# Nanobody design against a Bacillota ligand-binding sensor domain-containing protein

Target sequence: MTKVTVVKQPLEDLNKVKLVDIIDVKFLQTFQDNFAEAVGVASIAVDIEGKPVTNPSNFTIFCMTHTRESKVGNKRCMECDSKGGEESARTGKPAIYDCHAGLVDFAAPIILEGKQIGTMLGGQVLTSSPDEGKFRQIAQDIGVNPDEYMKSLSEIKQVPRKSVEAAAHVLYLVANTLSKM

Starting nanobody (the binder), numbered sequentially rather than by an antibody scheme: QVQLQESGGGLVQAGGSLRLSCAASGRTFSDYAMGWFRQAPGKEREFVAAISSRGGRTYDADSVKGRFAISRDNAKNTVYLQMNSLKPEDTAVYYCAAGFFIQYARDEEFYPYWGQGTQVTVSS

Here is the predicted structure of the unmutated complex.
Amino acid sequence: MTKVTVVKQPLEDLNKVKLVDIIDVKFLQTFQDNFAEAVGVASIAVDIEGKPVTNPSNFTIFCMTHTRESKVGNKRCMECDSKGGEESARTGKPAIYDCHAGLVDFAAPIILEGKQIGTMLGGQVLTSSPDEGKFRQIAQDIGVNPDEYMKSLSEIKQVPRKSVEAAAHVLYLVANTLSKM
Amino acid sequence: QVQLQESGGGLVQAGGSLRLSCAASGRTFSDYAMGWFRQAPGKEREFVAAISSRGGRTYDADSVKGRFAISRDNAKNTVYLQMNSLKPEDTAVYYCAAGFFIQYARDEEFYPYWGQGTQVTVSS
Repeated sequence: MTKVTVVKQPLEDLNKVKLVDIIDVKFLQTFQDNFAEAVGVASIAVDIEGKPVTNPSNFTIFCMTHTRESKVGNKRCMECDSKGGEESARTGKPAIYDCHAGLVDFAAPIILEGKQIGTMLGGQVLTSSPDEGKFRQIAQDIGVNPDEYMKSLSEIKQVPRKSVEAAAHVLYLVANTLSKM
Repeated sequence: QVQLQESGGGLVQAGGSLRLSCAASGRTFSDYAMGWFRQAPGKEREFVAAISSRGGRTYDADSVKGRFAISRDNAKNTVYLQMNSLKPEDTAVYYCAAGFFIQYARDEEFYPYWGQGTQVTVSS
């Protein structure tokens, strides 16, 4: 089992500590890949600003190729990723939410000595049939071709809400374990 | 998960042209944003050009703007760098790279997959 090492830092330097400085990124990537495969969701880890720290696992064309390749779309994705972690940290529970692009995501914060330094994310699924008008409006808002956006949406898995909740709890438990190391 | 092989390098006179190719094998090429980087002897590797997974967005370094053009053919799993009006300062090893995030195209950290490079030498 790969050892996770927490770097000891002076308290006044905690604002400079990055997730990559204290977590074995290879370990995080391996867990993330297997979690995403086993559960059937997308997953990624990001820093406090929502900037990727790991390579994406099981990302959909809807998110990877369309939403995140739009400048507006990517900015909103980063904001959602960061905010999801902040909400989870605030409540002490996994955050499950609709992202700005209308898919269901979930988040769990990685915390070092009381300070959030990153977020583990999963999702890119639906829990009900999509409202075509809503998603076409989102495409227009972020500058993506609505027909291509809707075509990519057809590959998005619909999963039971309870499955999302279970996956979110697993991710939260792992993130909490990493936080206590 | 993707393997990259550059070709098309060589010796060319100043003012001449070359077309570099980068063939991809392994997992799906069309999922990747692609980039070209170069490294001259004794210098740090620098960004040259990048193209989004579907080809809709391209980025060029200021030093090559108007002279180099990146393109891709997803049916052939190949990315190209058309190099025109070559100068001696373009002499370098050119590397093809594949990554996920076109918005970070200039930052080599965001490219997990790299080719072995092809030498371009521009004589005066």

All structures and binding outcomes here are computational predictions, and none has been measured.

## Variant 1

Glu109→His in the binder's CDR3 is predicted to be highly advantageous. Glutamate has no stable partner, whereas histidine hydrogen-bonds to the backbone of target Val53 and, through its own backbone, to target Asn55. These bonds probably anchor CDR3 along that target loop. The variant becomes the current lead.

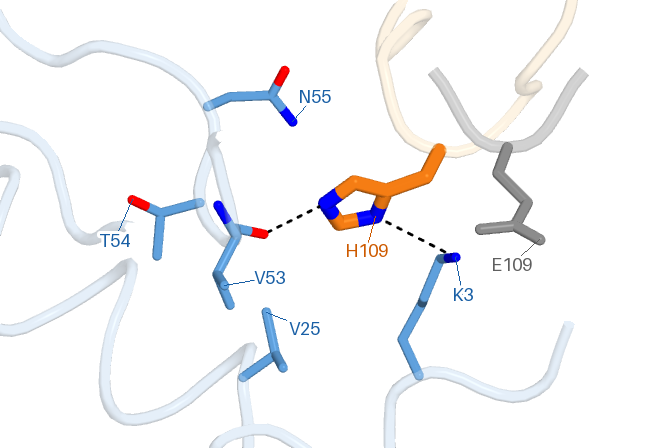
Glu109→His near target Val53 and Asn55, with the old side chain gray, the new one orange and target residues blue. Each close-up shows one of several predicted models, with close polar atoms joined by dashes; only those that persist from model to model count as bonds in the text.

## Variant 2

Phe110→Tyr in CDR3 is predicted to be damaging. Tyrosine keeps the contact with target Pro52, adds a hydrogen bond to its backbone and reaches target Lys51. However, binder His109 loses its bonds to the target, which may outweigh the gain in this setting. The current lead stands.

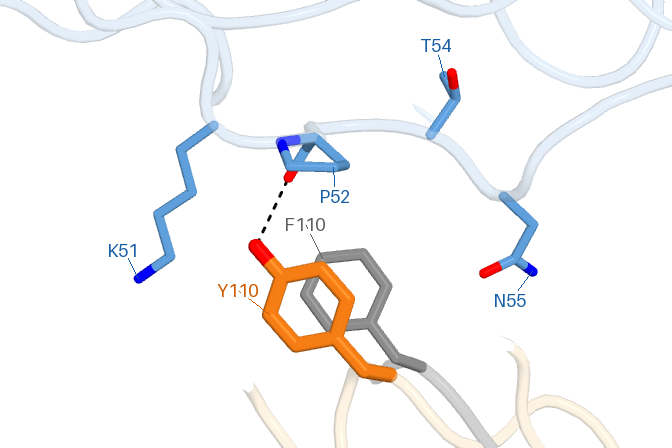
Phe110→Tyr beside target Lys51 and Pro52.

## Variant 3

Asp31→Asn + Ser52→Pro + Phe100→Ala + Phe110→Tyr is predicted to be advantageous and becomes the current lead. Asn31 in CDR1 settles against target Ile61, while binder Pro52 in CDR2 only grazes target Glu69, as serine did. In CDR3, Ala100 gives up target Asn55 but keeps Pro56 and Met64. Tyr110 again bonds to the backbone of target Pro52, and this time binder His109 keeps its bonds. The smaller residue at 100 may let the loop accommodate both, but no single swap can be credited.

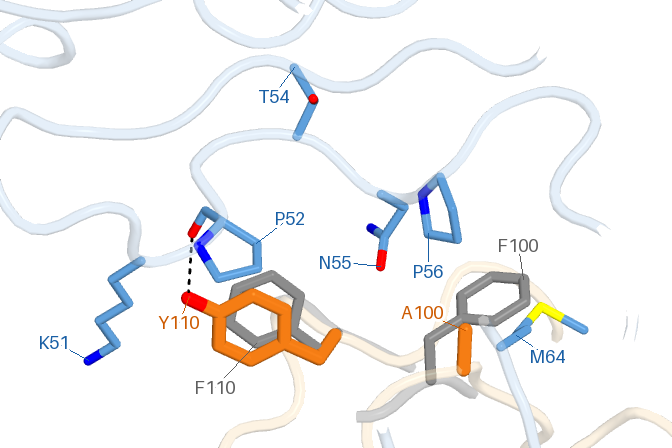
Phe100→Ala and Phe110→Tyr near target Pro52, Asn55, Pro56 and Met64.

## Variant 4

The CDR3 swap Gln103→Phe is also predicted to be advantageous. Glutamine hydrogen-bonds to the backbone of target Arg68 and Glu69 and touches Asn74. Phenylalanine gives up those bonds and lies across target Glu69, Ser70, Lys71 and Asn74. Even polar residues offer carbon surface, and covering it with a ring seems to be worth more here. This is the new current lead.

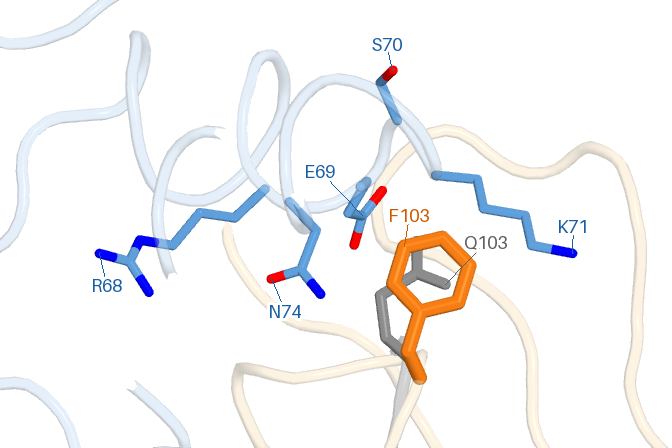
Gln103→Phe against target Glu69, Ser70, Lys71 and Asn74.

## Variant 5

Phe101→Ile in CDR3 is predicted to be damaging and is dropped. The ring sits among target Ile44, Pro52 and Pro56. Isoleucine keeps only Pro56 of these and meets target Met64 and Arg68 instead. The shorter, branched side chain probably fills this hydrophobic patch less well.

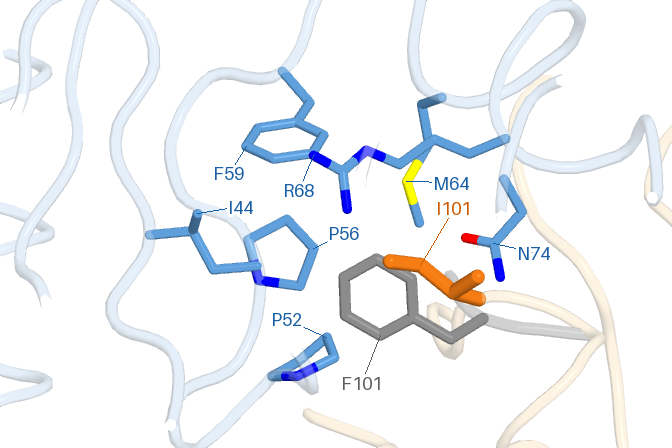
Phe101→Ile among target Ile44, Pro52, Pro56, Met64 and Arg68.

## Variant 6

Pro52→Glu + Arg54→Gln + Phe103→Ile + Tyr104→Phe is predicted to be severely damaging, and the binder cannot be placed reliably. In the current lead, Arg54 of CDR2 rests on target Thr65 and His66 and forms a salt bridge with Glu148, which neutral glutamine cannot do. The swaps also remove the ring at 103 and may put a negative charge near target Glu69. Any of these could contribute.

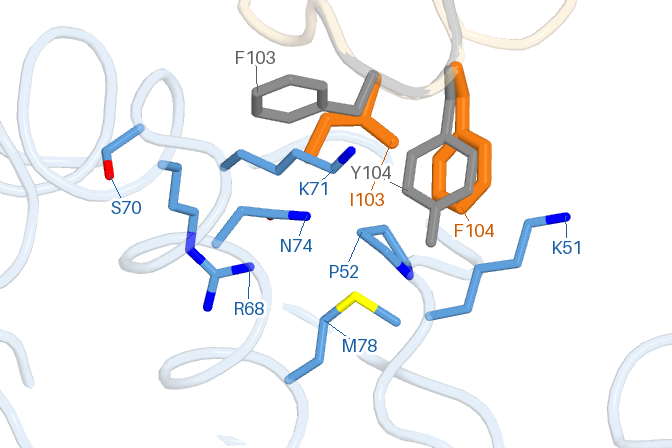
Phe103→Ile and Tyr104→Phe, laid onto the current lead's pose, near target Lys51, Lys71 and Asn74.

## Variant 7

For Ser53→Arg in CDR2, the predicted effect is damaging. Serine touches target Thr65 and hydrogen-bonds to Glu69 through both side chain and backbone. Arginine keeps the backbone bond and forms a salt bridge with Glu69, but binder Tyr32 and Ala100 lose their hold on target Met64, and Ala100 also leaves Pro56. Its bulk may displace these neighbors. Serine stays.

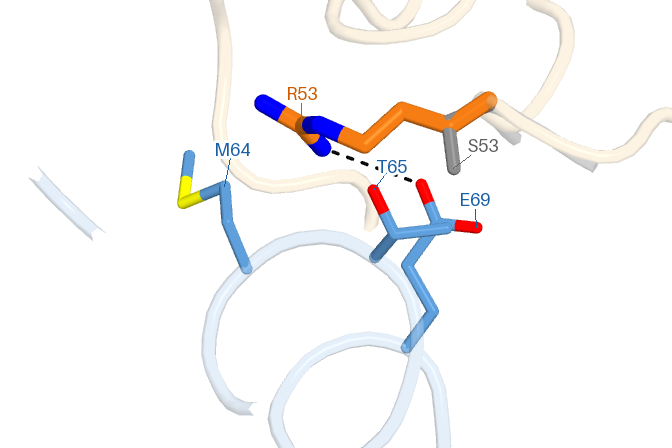
Ser53→Arg beside target Met64, Thr65 and Glu69.

## Variant 8

Asn31→Arg in CDR1 is predicted to be tolerated, with no clear change. Arginine preserves the contact with target Ile61 and adds a salt bridge to Glu155. Exposed ion pairs often gain little over contact with water, which may apply here. The current lead keeps asparagine.

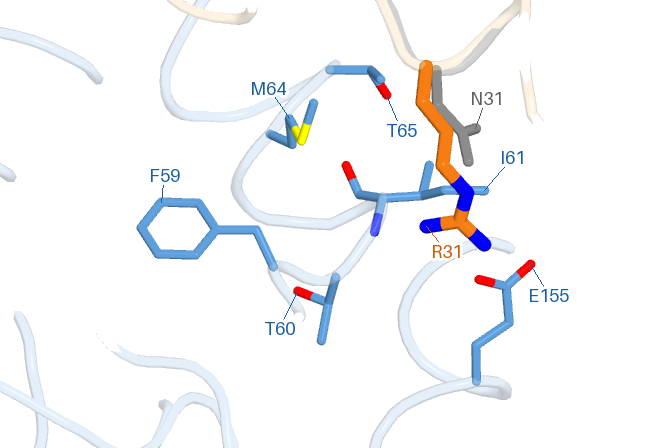
Asn31→Arg near target Ile61 and Glu155.

## Variant 9

Ser53→Phe is predicted to be severely damaging. The contact with target Thr65 and the backbone bond to Glu69 survive, but the ring cannot replace serine's hydroxyl bond. Binder Ala100 again loses its contacts, and His109 loses its bond to target Val53. Together with the arginine result, this suggests the site suits a small polar residue.

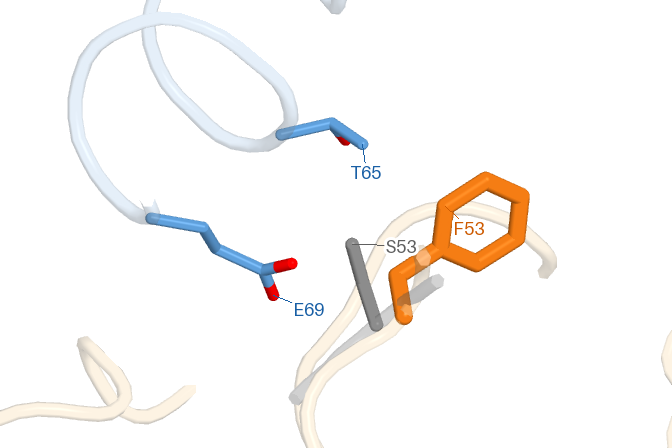
Ser53→Phe beside target Thr65 and Glu69.

## Variant 10

Pro52→Ser + Phe103→His + His109→Asn + Tyr110→Leu is predicted to be damaging. His103 bonds to the backbone of target Arg68 and Glu69, as glutamine did, but no longer covers Ser70. Asn109 loses the bonds to target Val53 and Asn55, and Leu110 touches target Pro52 without bonding to it. Binder position 52 stays marginal. A looser CDR3 is a plausible cause, though the swaps cannot be separated.

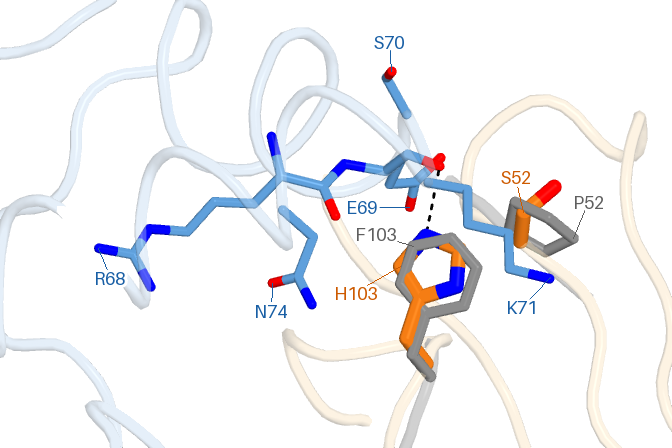
Phe103→His and Pro52→Ser, with target Arg68, Glu69, Ser70, Lys71 and Asn74.

## Variant 11

The combination Tyr32→Phe + Ala33→Val + Pro52→Ser + Tyr104→Lys is predicted to be severely damaging. Phe32 in CDR1 loses target Met64, and Lys104 in CDR3 loses target Lys51, possibly through charge repulsion. Binder positions 33 and 52 still only skim target Glu69, while His109 loses its bond to target Val53. The cost may be shared among these changes.

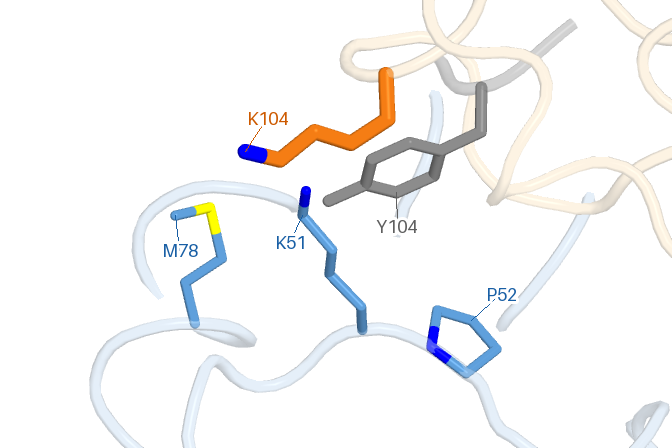
Tyr104→Lys near target Lys51, Pro52 and Met78.

## Variant 12

Ser30→Thr in CDR1 is predicted to be tolerated, leaving the current lead in place. Either residue only brushes target Thr65, so the added methyl group probably has little to act on.

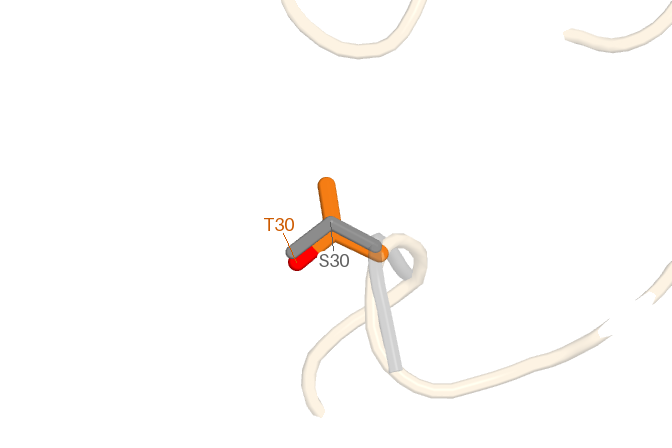
Ser30→Thr, with no target residue close enough to be drawn.

## Variant 13

On its own, Tyr104→Arg is predicted to be damaging. Arginine lies against target Lys51 as tyrosine does, but brings a positive charge close to it. Repulsion is the likely cause, consistent with the lost contact when lysine occupies this position.

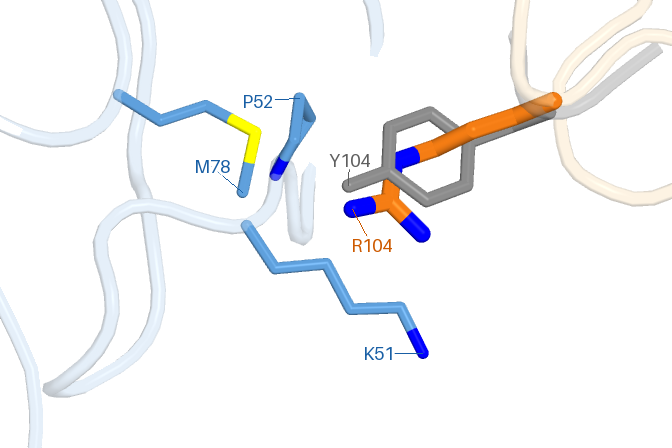
Tyr104→Arg next to target Lys51 and Pro52.

## Variant 14

Ala33→His in CDR1 is predicted to be damaging. Both residues make only glancing contact with target Glu69, and binder Arg54 even gains a hydrogen bond to target His66. The contacts do not explain this result.

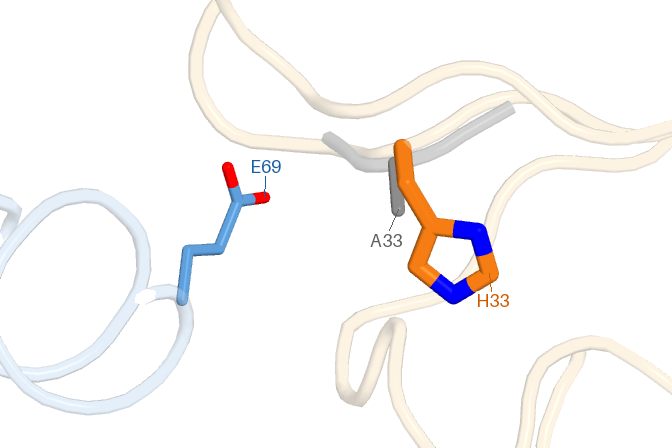
Ala33→His near target Glu69.

## Variant 15

Shrinking the CDR3 side chain with Tyr110→Ser is predicted to be damaging. Serine loses both the packing and the backbone hydrogen bond at target Pro52, and merely grazes Asn55. It has a hydroxyl, but apparently lacks the reach to use it as tyrosine does.

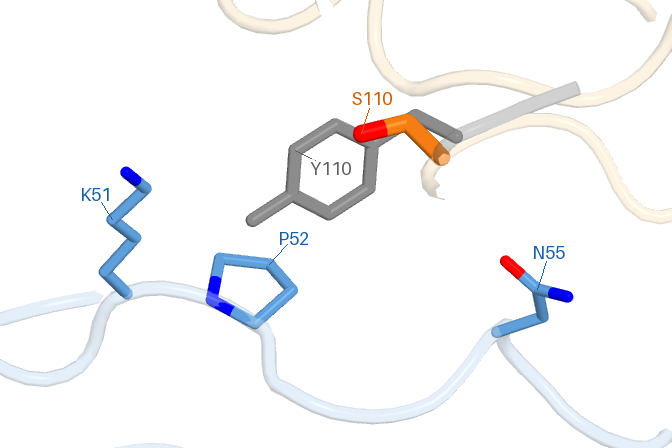
Tyr110→Ser near target Lys51, Pro52 and Asn55.

## Variant 16

Asn31→Gln + Ile102→Leu + Phe103→Met + Tyr111→Ala is predicted to be severely damaging, with no dependable bound model. In the current lead, Ile102 and Phe103 both lie against target Glu69. Tyr111 hardly meets the target but might support the shape of CDR3. Which swap matters most is unresolved.

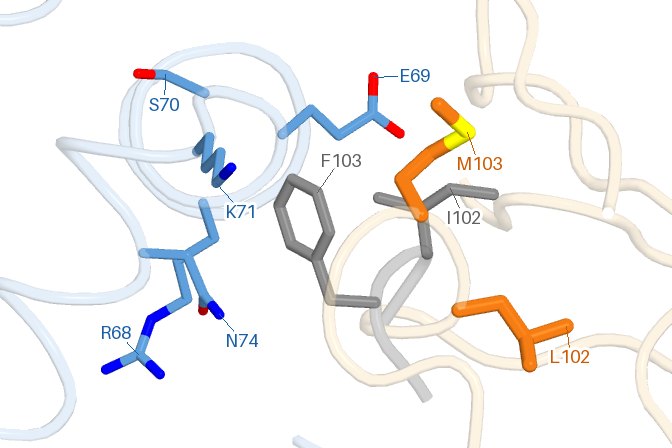
Phe103→Met and Ile102→Leu near target Glu69, Ser70, Lys71 and Asn74.

## Variant 17

Ser53→Gly + Arg54→Lys + Ile102→Asp + Tyr110→Phe is likewise predicted to be severely damaging, and its placement is uncertain. It removes the hydroxyls that bond to target Glu69 and Pro52, and shortens the partner of target Glu148. Aspartate at 102 might also repel target Glu69. These explanations rest on the current lead's contacts alone.

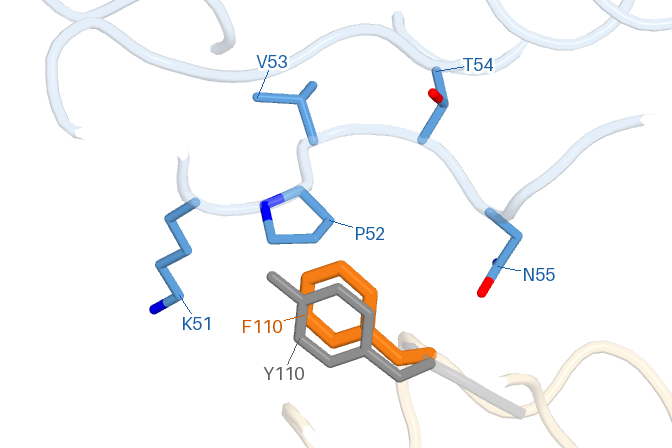
Tyr110→Phe, laid onto the current lead's pose, beside target Lys51, Pro52 and Asn55.

## Variant 18

Pro52→Ser + Ser53→Leu + Ala100→Phe + Phe103→Ala is predicted to be severely damaging. Binder Ser52 gains a hydrogen bond to target Glu69, but Leu53 loses its bonds there and shifts to target Met64. Ala103 gives up nearly all of the ring's contact. Phe100 trades target Met64 for Asn55, and binder His109 loses its bonds, echoing variant 2. Several anchors appear to weaken together.

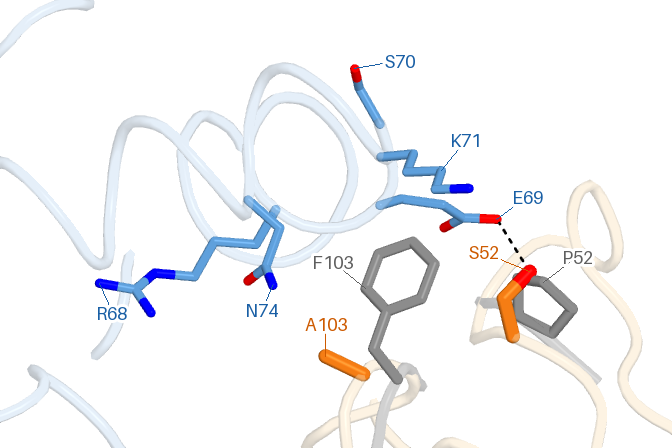
Phe103→Ala and Pro52→Ser, with target Glu69, Ser70, Lys71 and Asn74.

## What this target wants

The best design overall is variant 4, carrying Asp31→Asn + Ser52→Pro + Phe100→Ala + Gln103→Phe + Glu109→His + Phe110→Tyr. It is predicted to bind far better than the starting nanobody, with a confidently modelled interface.

Final sequence: QVQLQESGGGLVQAGGSLRLSCAASGRTFSNYAMGWFRQAPGKEREFVAAIPSRGGRTYDADSVKGRFAISRDNAKNTVYLQMNSLKPEDTAVYYCAAGAFIFYARDEHYYPYWGQGTQVTVSS

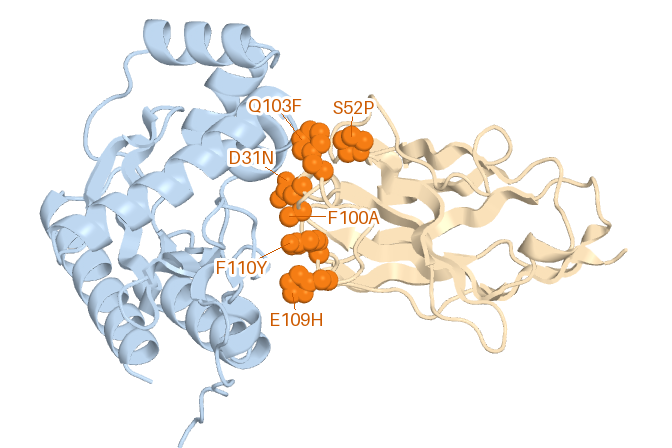
The final complex, with the target pale blue, the binder pale orange and side chains that differ from the start as orange spheres.

The predictions favor a CDR3 that bonds to the target's backbone and covers its surface with rings. Binder His109 anchors to target Val53 and Asn55, Phe101 fills the patch at target Ile44, Pro52 and Pro56, and Phe103 spans target Glu69 to Lys71 and Asn74. Tyr110 suits target Pro52 provided His109 keeps its bonds, as it does in the lead with Ala100. Neutral Tyr104 suits target Lys51.

In CDR2, the predictions favor small, polar Ser53 facing target Glu69. Binder Arg54 pairs with target Glu148, though it is never changed alone. In CDR1, positions 30 and 31 tolerate the single swaps tried.

The predictions argue against bulk at binder position 53, histidine at 33, positive charge at 104 and loss of the rings at 101, 103 or 110. They also caution against adding a hydrogen bond or salt bridge at the expense of neighboring contacts.